# Shaping a nanobody against the toxin RelG

The site on the toxin RelG poses a mixed chemical problem. Leucines and isoleucines on its strands and loops lie among acidic and basic side chains, so a binder must cover oily surface while accommodating charges of both signs. The binder here is a 118-residue nanobody. All structures and effects described come from computation, not from experiment.

Target sequence: MKYSLKISKKTNKTLSKIDKPTRNILLKWLYNNVHNSDNPRLHGKALQGELSNLWRYRVGKYRIIVEIQDDELVVLAIDVGIRGSIYKRK

Starting nanobody: QVQLVESGGGMVQPGGSLRLSCAASGSTYSIIGFSWVRRAPGKGPEWVSTIYTESGRTNYADSVKGRFTISRDNAKNTLYLQMNSLKPEDTALYYCAALTARSEYFHWGQGTQVTVSS

Co-folded model of the target and the binder:
């Protein structure tokens, strides 16, 4: 079974505010590793263990939050941003 | 920072109904999911239900499926749990929890007590 990547309107808006080279890296990573994948959980970590289908990928200093919809075979990207730990290390 | 306050608990007979509320305040538009979790006397936490804010999708533990309904009101930043056909086994302290994208962990309320007894 292959999952389709979808990107929420909110996440698309956030991506449009990121510089184009970085945005392309993030989108390319999602399409290479998540779109048409039979295991979207291969990368990343669950945000709350077994209690939700919320999953986090890390790409460079960014993190991408997705909702995995197993019944629809959809991975919905719902948030993207710079990882908080990177800011704290300054 | 998000703050959560549960309410609506109380005592009810078996077969009865209650509606729990969870008022969210602070940075609420960053919340990506809400859950209800309960803790019965002498037991560990038990997940009850989750709602995802972007999709509106819901999930339920098998023990409550068909009896409980999670919902939320975006305009009021309020989460609800409608509990029908209550059983003594549903007696617990009920917490709402919110997951924010930035923190990647749940924020918890203080809980509201539900007691089901004849």
């Amino acid at each position: 079974m292959k999952y389709s990547l979808k990107i929420s309107k909110k996440t698309n808006k956030t991506l449009s505010k990121i510089d184009k080279p970085t945005r392309n890296i993030l989108l390319k990573w999602l399409y290479n590793n998540v779109h048409n994948s039979d295991n979207p959980r291969l990368h990343g970590k669950a945000l709350q263990g077994e209690l939700s289908n919320l999953w986090r990928y890390r790409v460079g200093k960014y993190r991408i939050i997705v909702e995995i919809q197993d019944d629809e075979l959809v991975v919905l990207a719902i948030d993207v941003g710079i990882r908080g730990s990177i800011y704290k290390r300054k | 920072q998000v703050q959560l306050v549960e309410s609506g608990g109380g005592m009810v007979q078996p077969g009865g109904s209650l509606r729990l509320s969870c008022a969210a305040s602070g940075s609420t538009y960053s919340i990506i999911g809400f859950s209800w979790v309960r803790r019965a006397p002498g037991k560990g936490p038990e997940w009850v239900s989750t709602i995802y804010t972007e999709s509106g999708r819901t999930n339920y533990a098998d023990s409550v499926k068909g009896r409980f309904t999670i919902s939320r009101d975006n305009a009021k930043n309020t989460l609800y749990l409608q509990m029908n056909s209550l059983k003594p086994e549903d007696t617990a302290l009920y917490y709402c929890a919110a997951l924010t994208a930035r923190s990647e962990y749940f924020h918890w309320g203080q809980g509201t007590q539900v007691t089901v007894s004849s």

Numbering runs sequentially along each chain and follows no antibody scheme. Each variant is made from, and compared with, the parent, meaning the best design so far.

## The CDR2 and CDR1 loops

What follows from changing R to P at position 57, in CDR2? Predicted affinity is lower. Proline removes a positive charge and restricts the backbone, but neither design can be placed reliably on RelG, so contacts offer no explanation.

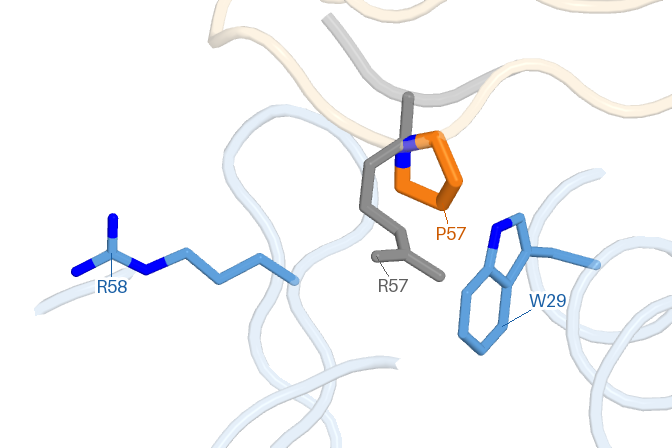
R to P at position 57 near target W29 and R58, with the old binder laid onto the new pose, the old side chain gray, the new one orange and target residues blue. Only one of the repeated predictions is pictured each time, with dashes for its possible hydrogen bonds; the text goes by what most predictions agree on, which may be fewer bonds.

Does I to L at position 32, in CDR1, make a difference? Predicted affinity is much higher, and this variant becomes the parent. The nanobody now has a defined placement, with its L32 against target I65, I78 and D79. Since the two side chains are isomers, shape is the likely reason: leucine branches farther from the backbone and may fit this patch of strands better.

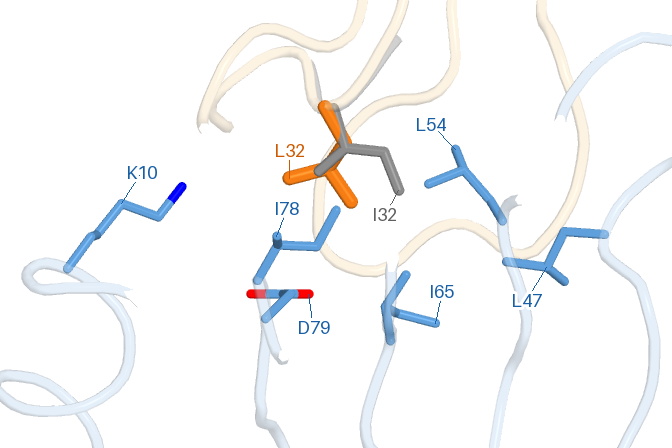
I to L at position 32, with target I65, I78 and D79 among the neighbors.

## Contacts across the three loops

What about L to I at position 32 together with R to Y at position 102, in CDR3? The pair gives much lower predicted affinity. In the parent, L32 covers target I65 and I78, while R102 only grazes target R63, D79 and S85. The variant has no reliable placement, and the preceding comparison suggests that isoleucine alone could account for that.

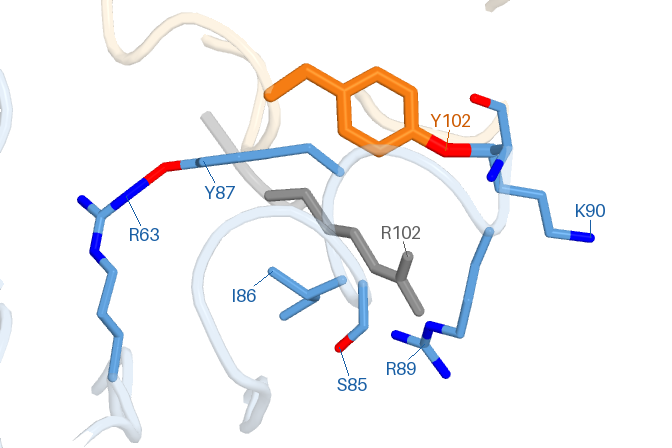
R to Y at position 102 near target R63, S85, I86 and Y87.

How does the parent respond to Y to K at position 52, in CDR2, with E to Y at position 104, in CDR3? Predicted affinity is far lower, and the binding mode becomes uncertain. The parent's Y52 lies against target S52, L54 and E67 and hydrogen-bonds to the backbone of N53. Its E104 forms salt bridges with target R56 and R58. Losing either the ring or the acid could be costly.

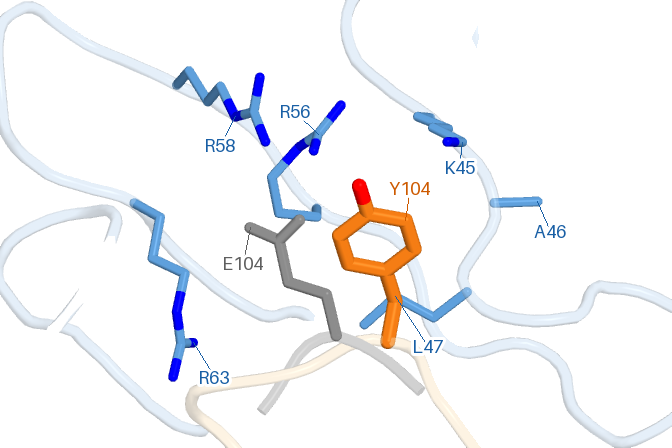
E to Y at position 104 near target L47, R56, R58 and R63, with the variant laid onto the parent's pose.

What comes of S to F at position 35, in CDR1? The result is much lower predicted affinity. The small serine hydrogen-bonds to the backbone of target L51, whereas the variant finds no dependable position. Phenylalanine lacks the hydroxyl and is probably too bulky here.

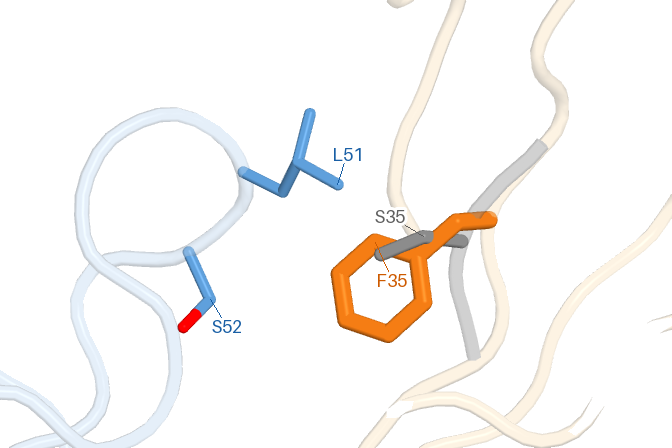
S to F at position 35 beside target L51 and S52.

## CDR1 and its CDR3 neighbors

Does Y to Q at position 29, in CDR1, matter? Predicted affinity is lower. The tyrosine only brushes target S85 and K88, and the glutamine just reaches target K10. However, the nanobody shifts, separating its S30 from target K10, its L32 from target D79 and its E104 from target R58. The cost may therefore be indirect.

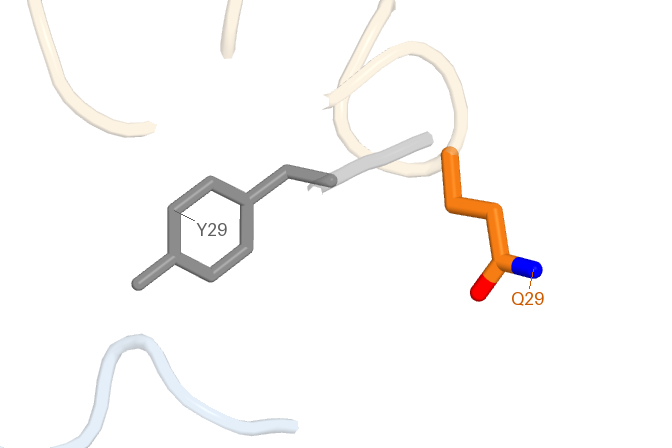
Y to Q at position 29, with the old binder laid onto the new pose and no target residue close enough to draw.

Next door, what does S to E at position 30 do? It lowers predicted affinity. The serine's hydrogen bond to target K10 gives way to glutamate resting against target R89, and binder V37 gains contact with target L51. These additions apparently fail to repay the lost bond.

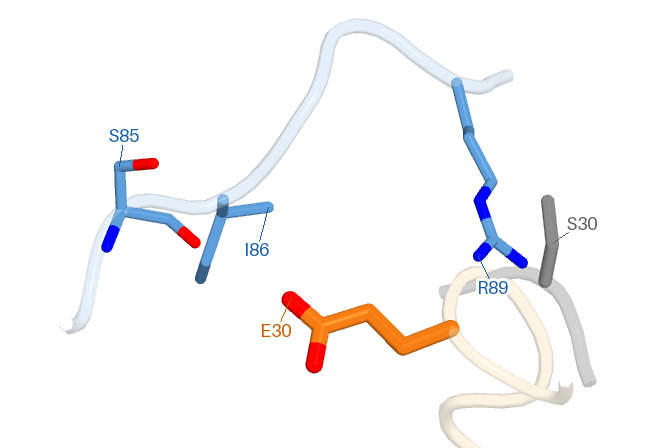
S to E at position 30 near target S85, I86 and R89, with the old binder laid onto the new pose.

How do G to A at position 33, in CDR1, and S to M at position 103, in CDR3, fare together? Predicted affinity is higher, and both changes pass into the new parent. Neither old residue touches RelG consistently. Now A33 lightly meets target L54, and M103 skims target I65 and S85. Extra nonpolar contact or a stiffer CDR1 may help, but neither change is tested alone.

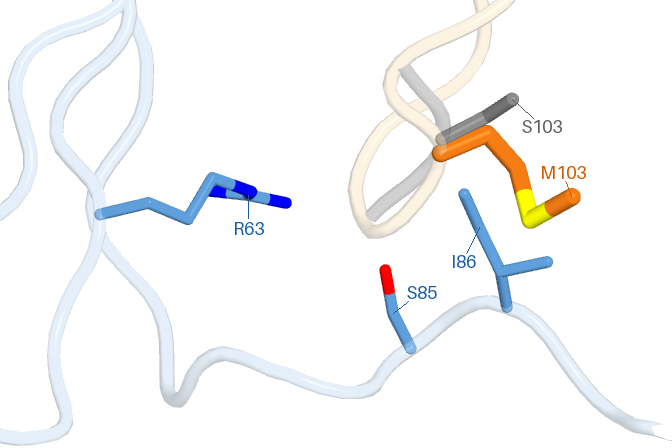
S to M at position 103 near target R63, S85 and I86.

What happens with Y to S at position 29 and L to F at position 99, in CDR3? This variant has lower predicted affinity. Position 29 trades a faint contact with target Y87 for one with K10. Where L99 grazes target L47 and L54, the phenylalanine presses against both and Q48, and the backbone of binder A101 gains a hydrogen bond to target R63. These added contacts do not explain the decline.

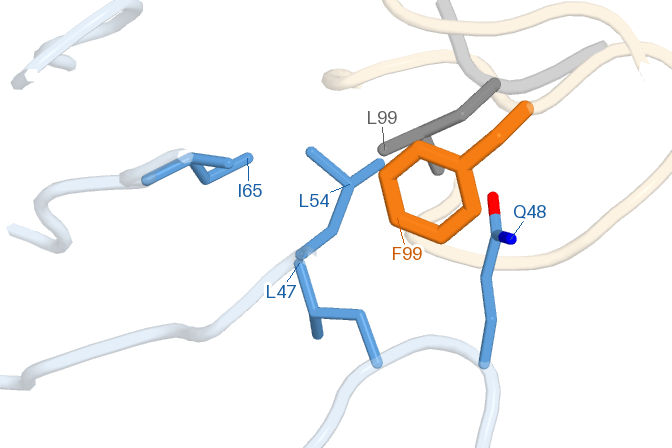
L to F at position 99 among target L47, Q48, L54 and I65.

## The target's strands and C-terminal stretch

What if Y to K at position 52 comes with M to D at position 103? Predicted affinity is much lower, with no trustworthy placement. The changes remove the tyrosine's contacts around target S52 and L54 and the methionine's light touch on target I65 and S85. Both variants carrying K52 fare badly, which casts suspicion on it without isolating it.

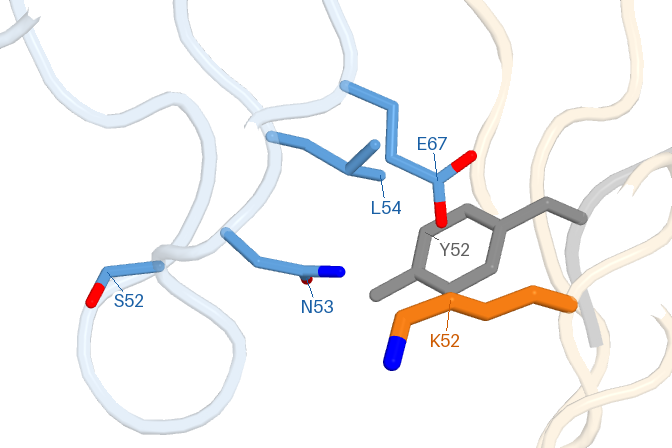
Y to K at position 52 beside target S52, N53, L54 and E67.

Where does E to V at position 54, in CDR2, lead when paired with R to D at position 102? It leads to lower predicted affinity. Valine keeps the glutamate's contact with target I78 but loses its salt bridge to target K10. Position 102 exchanges a backbone hydrogen bond to target S85 for contact with Y87. The missing salt bridge is a plausible cause, though unproven.

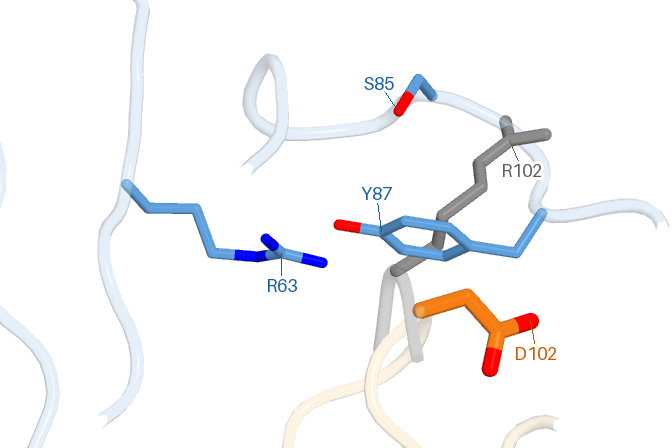
R to D at position 102 near target R63, S85 and Y87.

And S to W at position 30 with R to I at position 102? Predicted affinity is far lower. Tryptophan lies against target K10 and R89, and isoleucine against target I86, replacing hydrogen bonds to K10 and S85. Binder Y29 also engages target K10, while binder E54 loses its salt bridge there and binder L32 leaves target D79. The new packing may displace more useful polar interactions.

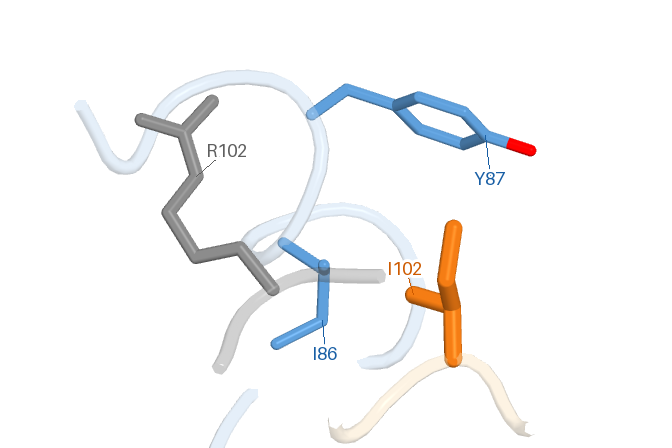
R to I at position 102 near target I86 and Y87, with the old binder laid onto the new pose.

What is the effect of A to W at position 101, in CDR3? Predicted affinity ends up much lower. Alanine scarcely reaches target D79, whereas tryptophan contacts target R63, I65, R83 and I86. The nanobody moves, its L32 loses target I65 and D79, and its E54 loses the salt bridge to target K10. The large ring seems to win its contacts by disturbing the existing fit.

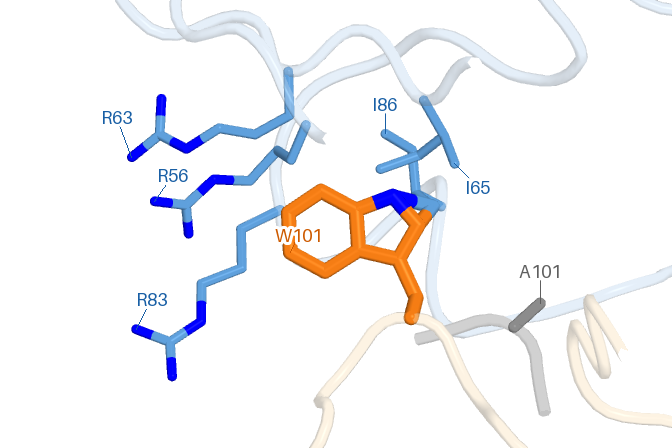
A to W at position 101 among target R63, I65, R83 and I86, with the old binder laid onto the new pose.

## The polar partners of CDR2

How does E to D at position 54 compare? Predicted affinity is much lower, and the placement becomes unreliable. Glutamate lies along target K10 and I78 and pairs with the lysine's charge. Aspartate has the same charge but is a carbon shorter, so it may hold that charge awkwardly near the isoleucine, a problem valine would avoid.

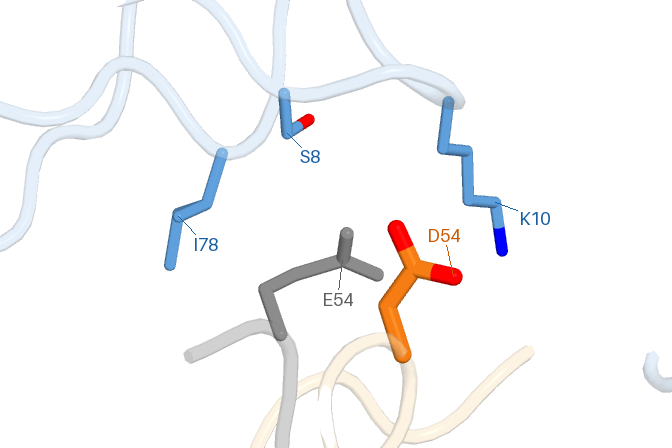
E to D at position 54 beside target S8, K10 and I78.

What about T to Y at position 50 with E to Q at position 54, both in CDR2? Predicted affinity is essentially unchanged. Glutamine gives up the salt bridge but stays against target K10 and I78, adding hydrogen bonds to target S8 and the I78 backbone. Position 50 moves its hydrogen bond from the backbone of target L51 to that of E50. Binder S35 and Y52 lose their hydrogen bonds and binder W47 leaves target L51, so gains and losses appear to cancel. The parent stays.

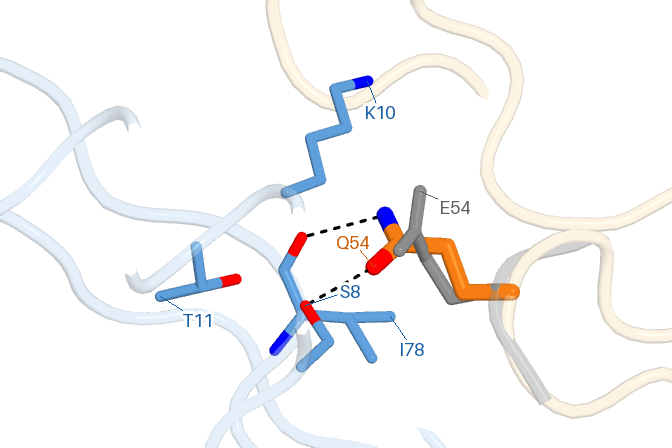
E to Q at position 54 beside target S8, K10, T11 and I78.

What results from S to R at position 35 with R to L at position 57? Predicted affinity is far lower, and no clear binding mode remains. The parent's R57 forms salt bridges with target E67 and D71, which leucine cannot do. Arginine at 35 may also crowd the spot where serine bonds to the backbone of target L51. Either change could be responsible.

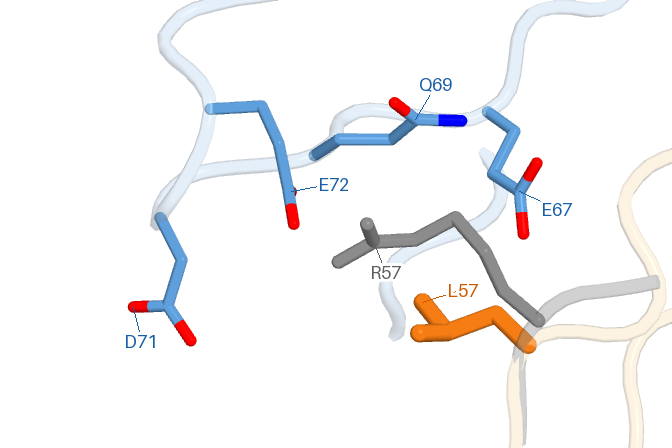
R to L at position 57 near target E67, Q69, D71 and E72.

## Along CDR3

How does R to D at position 102 fare alongside M to T at position 103? Predicted affinity is higher, making this variant the parent. D102 only brushes target Y87 and T103 has no lasting contact, so the old contacts with target S85 and I65 go. Elsewhere, binder L99 settles against target L47 and L54, and the backbone of binder A101 hydrogen-bonds to target R63. The loop may seat better as a whole. D102 also appears in an earlier, lower-ranked variant, so the credit belongs to the pair.

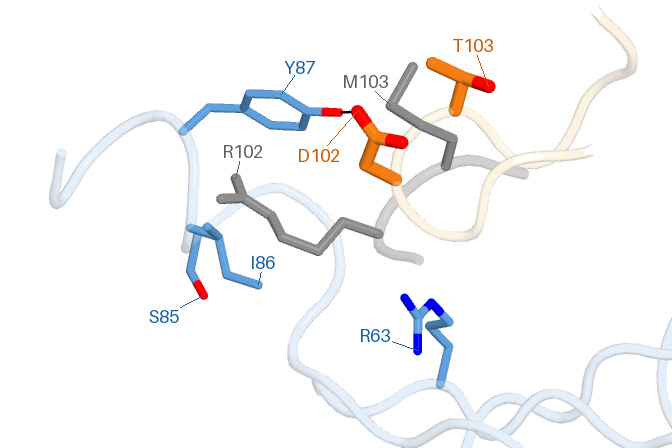
R to D at position 102 and M to T at position 103 near target R63, S85, I86 and Y87.

What does L to N at position 99 bring? It brings much lower predicted affinity. Asparagine keeps the leucine's contact with target L54 but loses target L47, and the salt bridges from binder E54 to target K10 and binder E104 to target R63 disappear. A polar amide probably suits these leucines poorly.

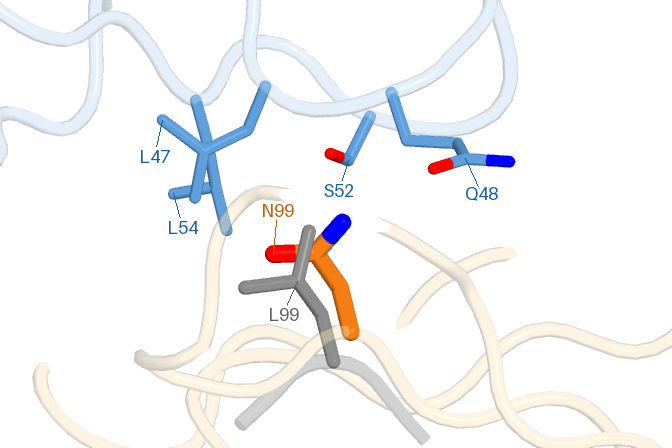
L to N at position 99 among target L47, Q48, S52 and L54.

## The whole interface

The best design overall carries L32, A33, D102 and T103. Its modelled interface is confident, and its predicted affinity is much higher than the starting nanobody's.

Final nanobody: QVQLVESGGGMVQPGGSLRLSCAASGSTYSILAFSWVRRAPGKGPEWVSTIYTESGRTNYADSVKGRFTISRDNAKNTLYLQMNSLKPEDTALYYCAALTADTEYFHWGQGTQVTVSS

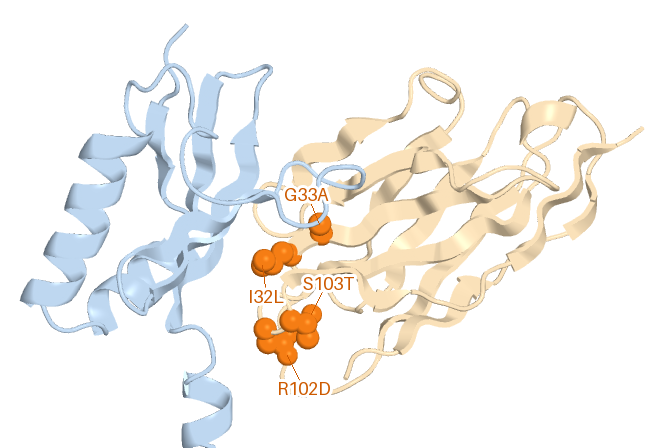
The final complex, with RelG pale blue, the nanobody pale orange and side chains that differ from the start as orange spheres.

The predictions favor well-fitted nonpolar side chains: leucine at binder position 32 against target I65 and I78, and leucine at 99 against target L47 and L54. Binder W47, F106 and W108 surround target L51, whose backbone hydrogen-bonds to the binder's small S35 and T50. A tyrosine at binder position 52 covers target S52 and L54.

The favored charges complement RelG: binder E54 meets target K10, binder R57 meets target E67 and D71, and binder E104 meets target R56 and R63. Glutamine is tolerated at 54, at least alongside tyrosine at 50. The predictions also prefer keeping serine at 30 and pairing aspartate at 102 with threonine at 103.

They disfavor isoleucine at 32, bulk at 35 or 101, aspartate at 54 and asparagine at 99, and they generally argue against adding contact at the expense of the existing fit.